Side-chain changes in a minibinder against a Pandoraea DUF4376 protein

The site on this DUF4376 domain-containing protein from Pandoraea poses a problem of mixed chemistry. It is largely helical, with leucines and aromatic rings lying among small residues, polar side chains and charges. A binder has to cover the greasy parts without stripping water from polar groups that then find no partner.

The target sequence was: MGYAINQSNGFRAVDAASDCNSDEAYYVALPSPWPPAPTLSEAQKSQNALIDSTYLTATQLDVTYTTGAGVTKTYQADCGGATGLDSQSVLLKAVTGYGLAGAVPPDFIWKSADNTLVAFTLDDLKGLYSVMLAQGSAAFAKRATLKASIAAAKTIDAVERIIWE

The starting design, an 82-residue minibinder, was: DDDDDDIEALYKKVVQQLKDLIKFLRANFGDKADKLEKQIKELIKQLEIDFKNYPMSPFFEKKLQALLDQIDFIKNQFKKNN

The predicted pose of the binder on its target:
């Protein structure tokens, strides 16, 4: 008249403790709450993974940039693959290539997140790169601070309150 | 096993390969390479600023790796044509 619970939290009804396998524990009733709460270490690992996922998103958020000519738009900052077609890779190729050439072509344009074509100079490419660089740096610092707090937390409730926002 | 040490090593590697590229261009093209040498020196200066201000940005690491690939591409073009 109870339950045999294995080490993976699987359970089955049994008549007595003698019906349990060697890897099972007998309970008169399922423990409450069921399934069991995580250990502190399990909670920390789970929270670190959430922070890492949010960190990756934060490094790729659209950025706001104002050109030297005074045009303010947002620009995609996605990073997404081996193809080199993501916004970060395309910008890096443009900054590096035109940087080595020392200039962009005449009437050079760059596409904003709303698909508007904006006149860009070489300094504008470098400025947009710098804004994305700063976003990534800020995200890294926040991740490090939150992970340090998670490592220092002493209860599951404290761990679970440490969020990105 | 600190990410800071890995980035500093990568940064130093990229800067050294850019300096070696300048030496190569001087040895093979002399004054014809003056414009490209100037742009490589400006790139090295900008990398120093980025390393000082934002070494831990993942976008900085991505830039350093892209530059290694570009330097390797240039070196391979000389191997194919020579």
């Amino acid at each position: 008249m109870g339950y045999a619970i294995n080490q993976s939290n699987g359970f089955r009804a049994v008549d007595a403790a003698s019906d349990c396998n060697s890897d099972e524990a007998y309970y008169v009733a399922l423990p409450s709450p069921w399934p069991p709460a995580p250990t502190l270490s399990e909670a920390q690992k789970s929270q670190n993974a959430l922070i890492d996922s949010t960190y990756l998103t934060a490094t790729q958020l659209d950025v706001t940039y104002t050109t030297g000519a005074g045009v303010t738009k947002t620009y995609q900052a996605d990073c997404g693959g081996a193809t080199g077609l993501d916004s970060q890779s395309v910008l890096l190729k443009a900054v590096t290539g035109y940087g080595l050439a020392g200039a962009v072509p005449p009437d050079f344009i760059w596409k904003s997140a709303d698909n508007t074509l904006v006149a860009f100079t070489l300094d504008d490419l470098k400025g947009l790169y710098s804004v994305m660089l700063a976003q990534g740096s800020a995200a890294f610092a926040k991740r490090a601070t939150l992970k340090a707090s998670i490592a220092a937390a002493k209860t599951i409730d404290a761990v679970e309150r440490i969020i990105w926002e | 096993d600190d990410d800071d040490d890995d980035i500093e090593a990568l940064y130093k590697k990229v800067v050294q390969q850019l300096k070696d590229l300048i030496k190569f261009l001087r040895a093979n093209f002399g004054d014809k390479a003056d414009k490209l040498e100037k742009q490589i020196k400006e790139l090295i200066k900008q990398l120093e600023i980025d390393f000082k201000n934002y070494p831990m940005s993942p976008f900085f690491e991505k830039k350093l790796q892209a530059l290694l690939d570009q330097i390797d591409f240039i070196k391979n073009q000389f191997k194919k044509n020579n």

All structures were computer models, and the effects on binding were predicted from them rather than measured. Each trial mutated the best design so far, which I call the reference.

At the start, the binder's second helix laid Leu36 and Gln39 against target Leu100, and Asp50 against target Leu133. The following loop brought Tyr54, Met56 and Ser57 to the target helix running through Leu133 to Phe140. From the binder's third helix, Pro58, Phe59, Lys62, Lys63 and Leu67 also met the target.

In the first trial, introducing Tyr54Asn and Ser57Pro into the binder sharply lowered its predicted affinity. Tyr54 had covered target Leu133, Ala134 and Ser137, while Ser57 had hydrogen-bonded to the backbone of Leu133. The variant could not be placed reliably on the target. Asparagine offers far less surface than tyrosine, and proline cannot donate a hydrogen bond, so either mutation could have been responsible.

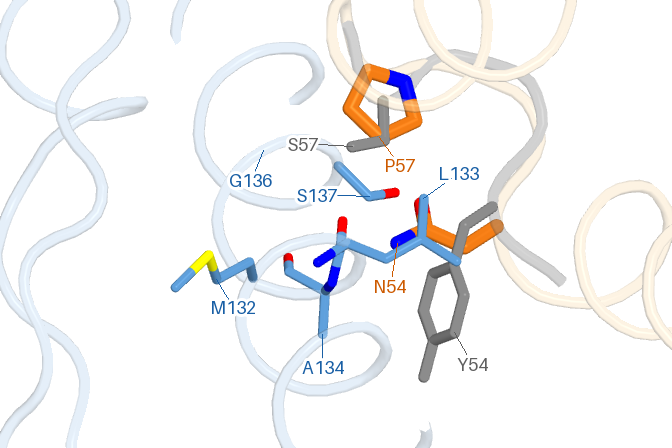
Tyr54Asn and Ser57Pro are laid onto the earlier pose, with old side chains gray, new ones orange, and target Met132, Leu133, Ala134, Gly136 and Ser137 blue. Dashes in these pictures mark polar contacts in a single prediction; the text follows the consensus of the predictions, so the two can differ.

When Leu36Gln and Phe59Asp were introduced into the reference in the second trial, predicted binding was greatly weakened. Leu36 had touched target Leu100, and Phe59 had sat among target Gln88, Leu91, Leu92, Tyr129, Met132 and Leu133. No convincing complex emerged. Burying a carboxylate in that mostly nonpolar pocket would probably be costly, although the trial did not separate this from the loss of the leucine.

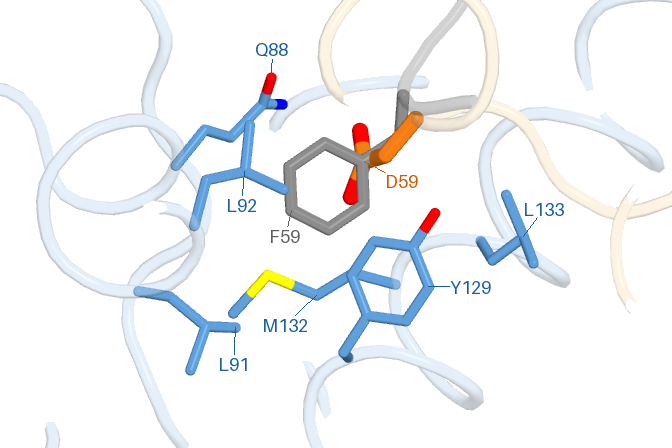
Phe59Asp is superimposed on the earlier pose among target Gln88, Leu91, Leu92, Tyr129, Met132 and Leu133.

Should Met56Asn and Gln70Phe be made, the third trial predicted, recognition of the target would improve. In the loop, Asn56 kept the methionine's contact with target Phe140. In the third helix, Gln70 had only grazed target Thr96 and Leu100, whereas Phe70 rested against Leu100, a natural partner for a nonpolar ring. Binder Lys62 also gained a salt bridge to target Asp86. Neither mutation could be credited alone, and both entered the new reference.

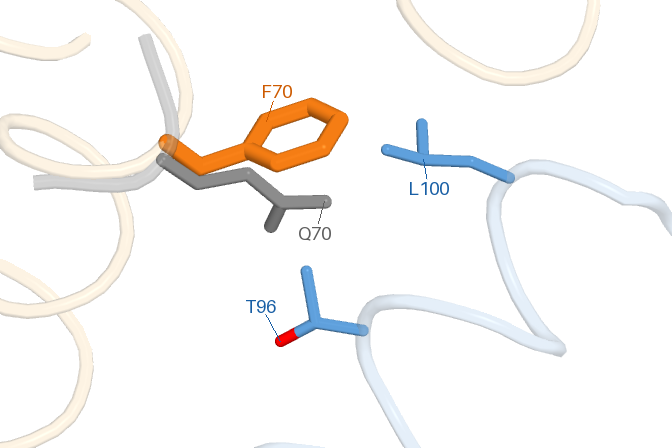
Gln70Phe is shown beside target Thr96 and Leu100.

Following Pro58Phe and Lys63Phe in the fourth trial, the modelled complex showed essentially unchanged binding. Phe58 exchanged the proline's contacts with target Thr59 and Gly136 for Cys79, and Phe63 added target Val95 to the lysine's Leu92 and Tyr129. Binder Asp50 and Leu67 picked up target Tyr129 and Thr96, respectively, but binder Ser57 lost its hydrogen bond and its packing against target Leu133 and Gly136. Gains and losses may have cancelled, and the pair was not kept.

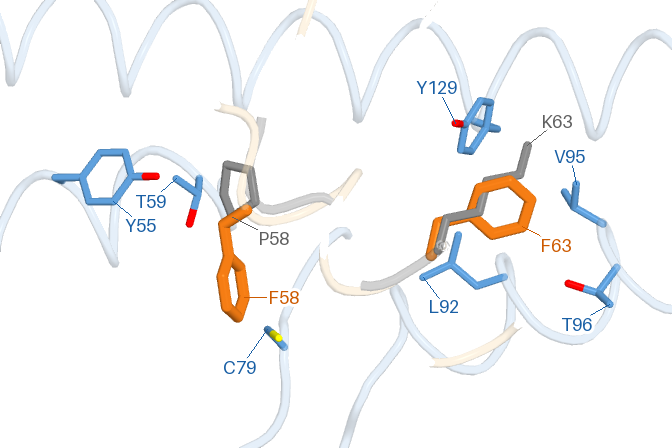
Pro58Phe and Lys63Phe appear with target Tyr55, Thr59, Cys79, Leu92, Val95, Thr96 and Tyr129.

The fifth trial set Lys35Glu with Asn56Asp against the reference, and computed binding was much weaker. Lys35, in the second helix, had just brushed target Ala101, and the glutamate found no lasting partner. Asp56 still met target Phe140, while binder Gln39 slipped off target Gly102. These modest changes hardly explained so large a drop. The added negative charge, particularly beside an aromatic ring, may have contributed.

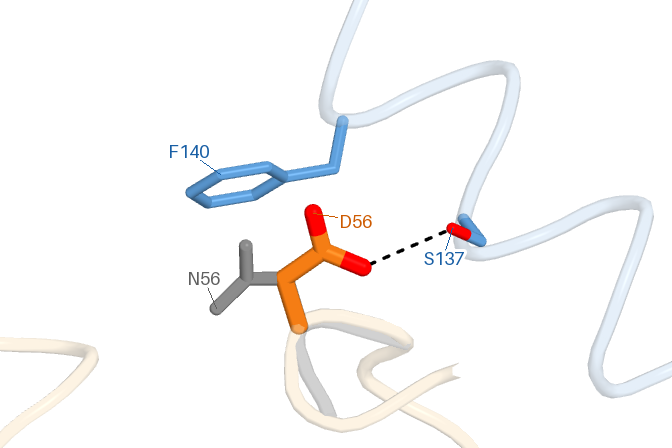
Asn56Asp is shown with target Ser137 and Phe140.

For the binder carrying Ser57Pro and Phe70Val in the sixth trial, predicted association was strongly disfavored relative to the reference. The mutations removed the serine that bonded to the backbone of target Leu133 and the ring that lay on target Leu100, leaving the binding mode uncertain. Ser57Pro had now appeared in two large losses, which made it suspect, though each time it had a companion.

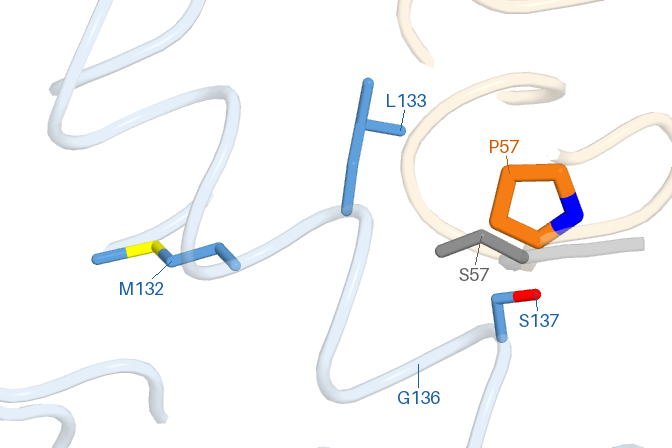
Ser57Pro is laid onto the earlier pose beside target Met132, Leu133, Gly136 and Ser137.

Introducing Tyr54Leu alone, in the seventh trial, lowered the expected affinity steeply. Without the tyrosine over target Leu133, Ala134 and Ser137, the binder had no dependable placement. Hydrophobicity alone seemed insufficient at this loop position, where the flat ring, its reach or its hydroxyl may have mattered.

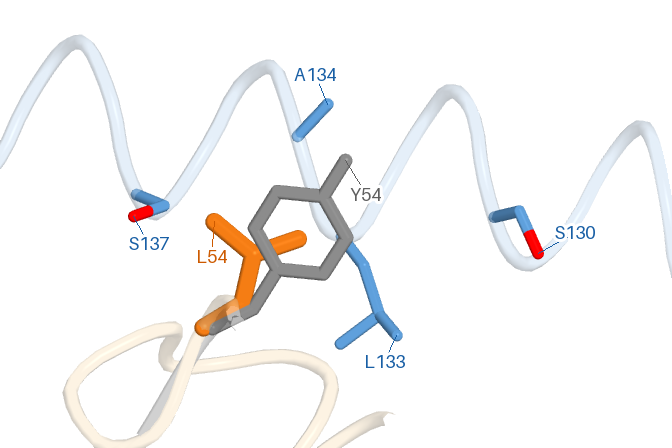
Tyr54Leu is overlaid on the earlier pose with target Ser130, Leu133, Ala134 and Ser137.

When Phe60Val was introduced in the eighth trial, modelled binding was severely weakened. Phe60 had made only glancing contact with target Tyr129 and Leu133, yet the variant could not be docked with confidence. Direct contacts did not account for this. The ring may have braced the start of the binder's third helix and the adjoining loop.

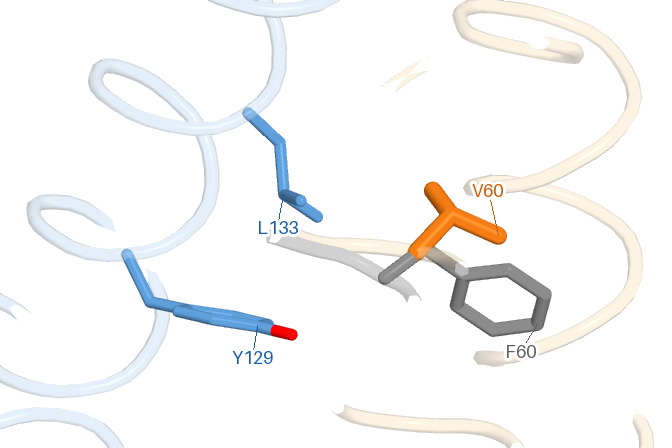
Phe60Val is shown near target Tyr129 and Leu133.

Were Asn56Leu made, according to the ninth trial's prediction, recognition would deteriorate markedly. Leucine still touched target Phe140, but binder Gln39 lost target Gly102 and binder Lys62 lost its salt bridge to target Asp86. Since methionine, asparagine, aspartate and leucine all reached Phe140, that contact did not distinguish them. Neutral, polar asparagine perhaps suited the loop's conformation or its exposure to water.

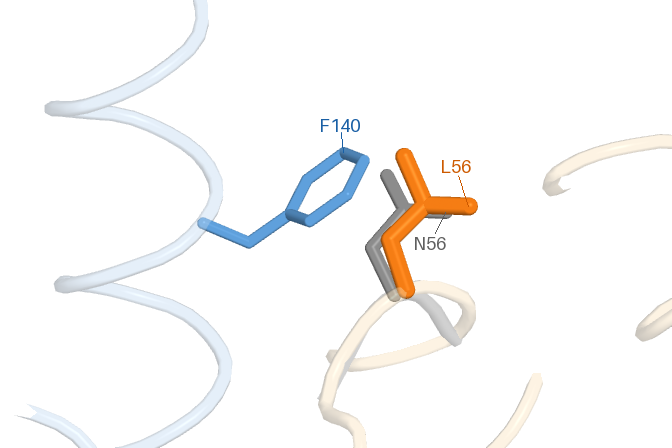
Asn56Leu is shown next to target Phe140.

Following Phe59Tyr in the tenth trial, the complex showed badly impaired binding in the prediction. A single added hydroxyl left the binder without a trustworthy orientation. I would infer that the pocket lined by target Leu92, Tyr129, Met132 and Leu133 had no room or partner for a polar group, which would also fit the earlier result with aspartate.

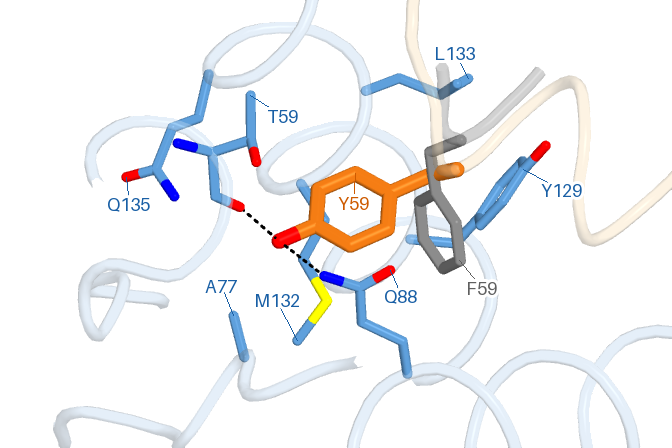
Phe59Tyr appears among target Thr59, Ala77, Gln88, Tyr129, Met132, Leu133 and Gln135.

The eleventh trial compared Gln39Arg plus Ala66Val with the reference, and predicted binding was stronger. Gln39 had lain against target Leu100 and Gly102. Arginine kept those contacts, added Ala101 and hydrogen-bonded to the backbone of Leu100 and Ala101, plausibly because carbonyls at a helix end are free to accept its donors. In the third helix, Val66 reached target Leu92, where alanine had made no stable contact. Binder Asp50 gained target Tyr129, while binder Phe59 lost target Leu91. Both mutations were carried forward, their separate contributions unknown.

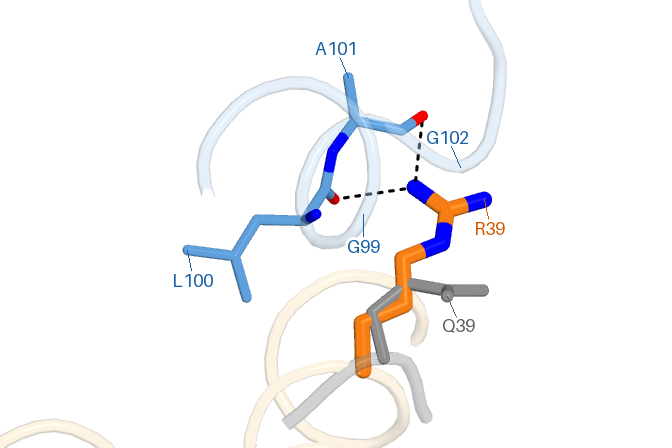
Gln39Arg is shown with target Gly99, Leu100, Ala101 and Gly102.

For the binder carrying Lys62Phe and Lys63Ile in the twelfth trial, computed association was heavily disfavored. In the reference, Lys62 had paired with target Asp86 and hydrogen-bonded to Ser89, Lys63 had hydrogen-bonded to target Thr96, and both had leaned on target Leu92. The variant gave no credible bound arrangement. Nonpolar side chains could replace the lysines' hydrocarbon stems but not their charged tips, a likely reason for the loss.

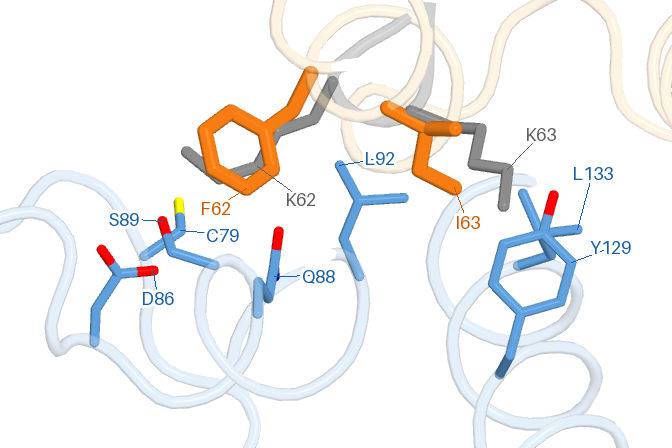
Lys62Phe and Lys63Ile appear with target Cys79, Asp86, Gln88, Ser89, Leu92, Tyr129 and Leu133.

Introducing Tyr54Val in the thirteenth trial lowered the predicted affinity. Valine retained target Leu133 and Ser137 but not Ala134. Binder Asp50 also lost target Tyr129, and binder Ser57 lost a hydrogen bond that the reference made to the backbone of target Ser137. Tyrosine again seemed to fit better than an aliphatic residue, though the contacts did not reveal why valine cost less than leucine had in an earlier reference.

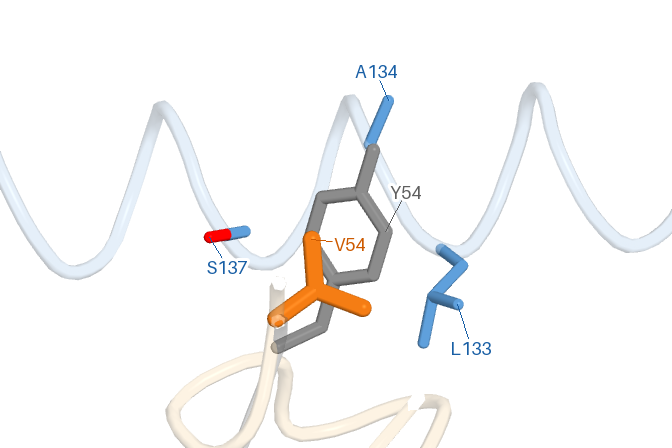
Tyr54Val is shown against target Leu133, Ala134 and Ser137.

When Lys63Arg was introduced in the fourteenth trial, predicted binding improved. Like lysine, arginine lay against target Leu92 and Tyr129 and hydrogen-bonded to Thr96, so no new partner explained the gain. Its broad, flat guanidinium may have made the same interactions with better geometry. This variant became the reference.

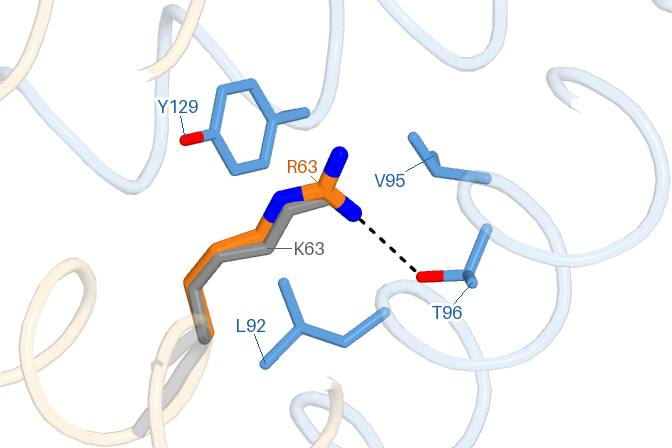
Lys63Arg is shown with target Leu92, Val95, Thr96 and Tyr129.

Should Tyr54Asn and Pro58Phe be made, the fifteenth trial predicted, recognition would deteriorate. Asn54 kept target Leu133 and Ser137 and hydrogen-bonded to the latter, but gave up Ala134. Phe58 left target Gly136, spread over target Tyr55, Leu56, Thr59 and Cys79, and bonded through its backbone to Tyr55. As in the fourth trial, binder Ser57 lost its hydrogen bond to target Leu133 and its packing there and at Gly136. That repetition suggested that Phe58 gained contacts by displacing the loop, although losing the tyrosine could also explain the outcome.

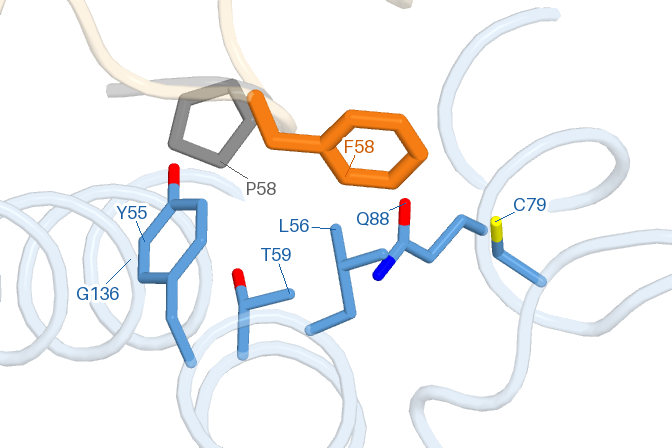
Pro58Phe appears among target Tyr55, Leu56, Thr59, Cys79, Gln88 and Gly136.

The best design overall came from the fourteenth trial and carried Gln39Arg, Met56Asn, Lys63Arg, Ala66Val and Gln70Phe. It was predicted to bind far better than the starting design, and its interface was modelled with confidence.

Its sequence was: DDDDDDIEALYKKVVQQLKDLIKFLRANFGDKADKLEKRIKELIKQLEIDFKNYPNSPFFEKRLQVLLDFIDFIKNQFKKNN

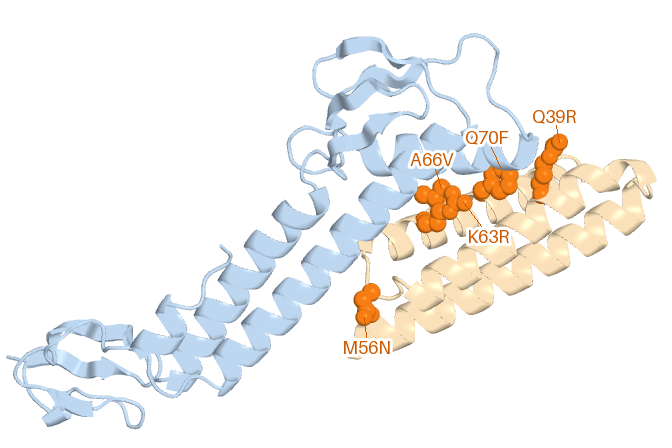
The whole final complex is shown with the target pale blue, the binder pale orange and the side chains that differ from the start as orange spheres.

Taken together, the predictions favored a binder with Phe59 in the pocket between target Leu92, Tyr129, Met132 and Leu133, with Phe60 beside it and Tyr54 over target Leu133 to Ser137. Around the loop they favored neutral Asn56, Ser57 bonded to the target backbone, and compact Pro58. Nonpolar Leu36, Val66, Leu67 and Phe70 covered the target helix from Leu92 to Leu100, though none was tested alone. Long, basic side chains supplied polar links: Arg39 to the target backbone at Leu100 and Ala101, Lys62 to target Asp86 and Ser89, and Arg63 to target Thr96.

The clearest things to avoid, by the same predictions, were a polar group at binder position 59, smaller aliphatic replacements for the rings at 54 and 60, and leucine at 56. Paired mutations argued less directly against proline at 57, acidic residues at 35 and 56, and making both 62 and 63 nonpolar.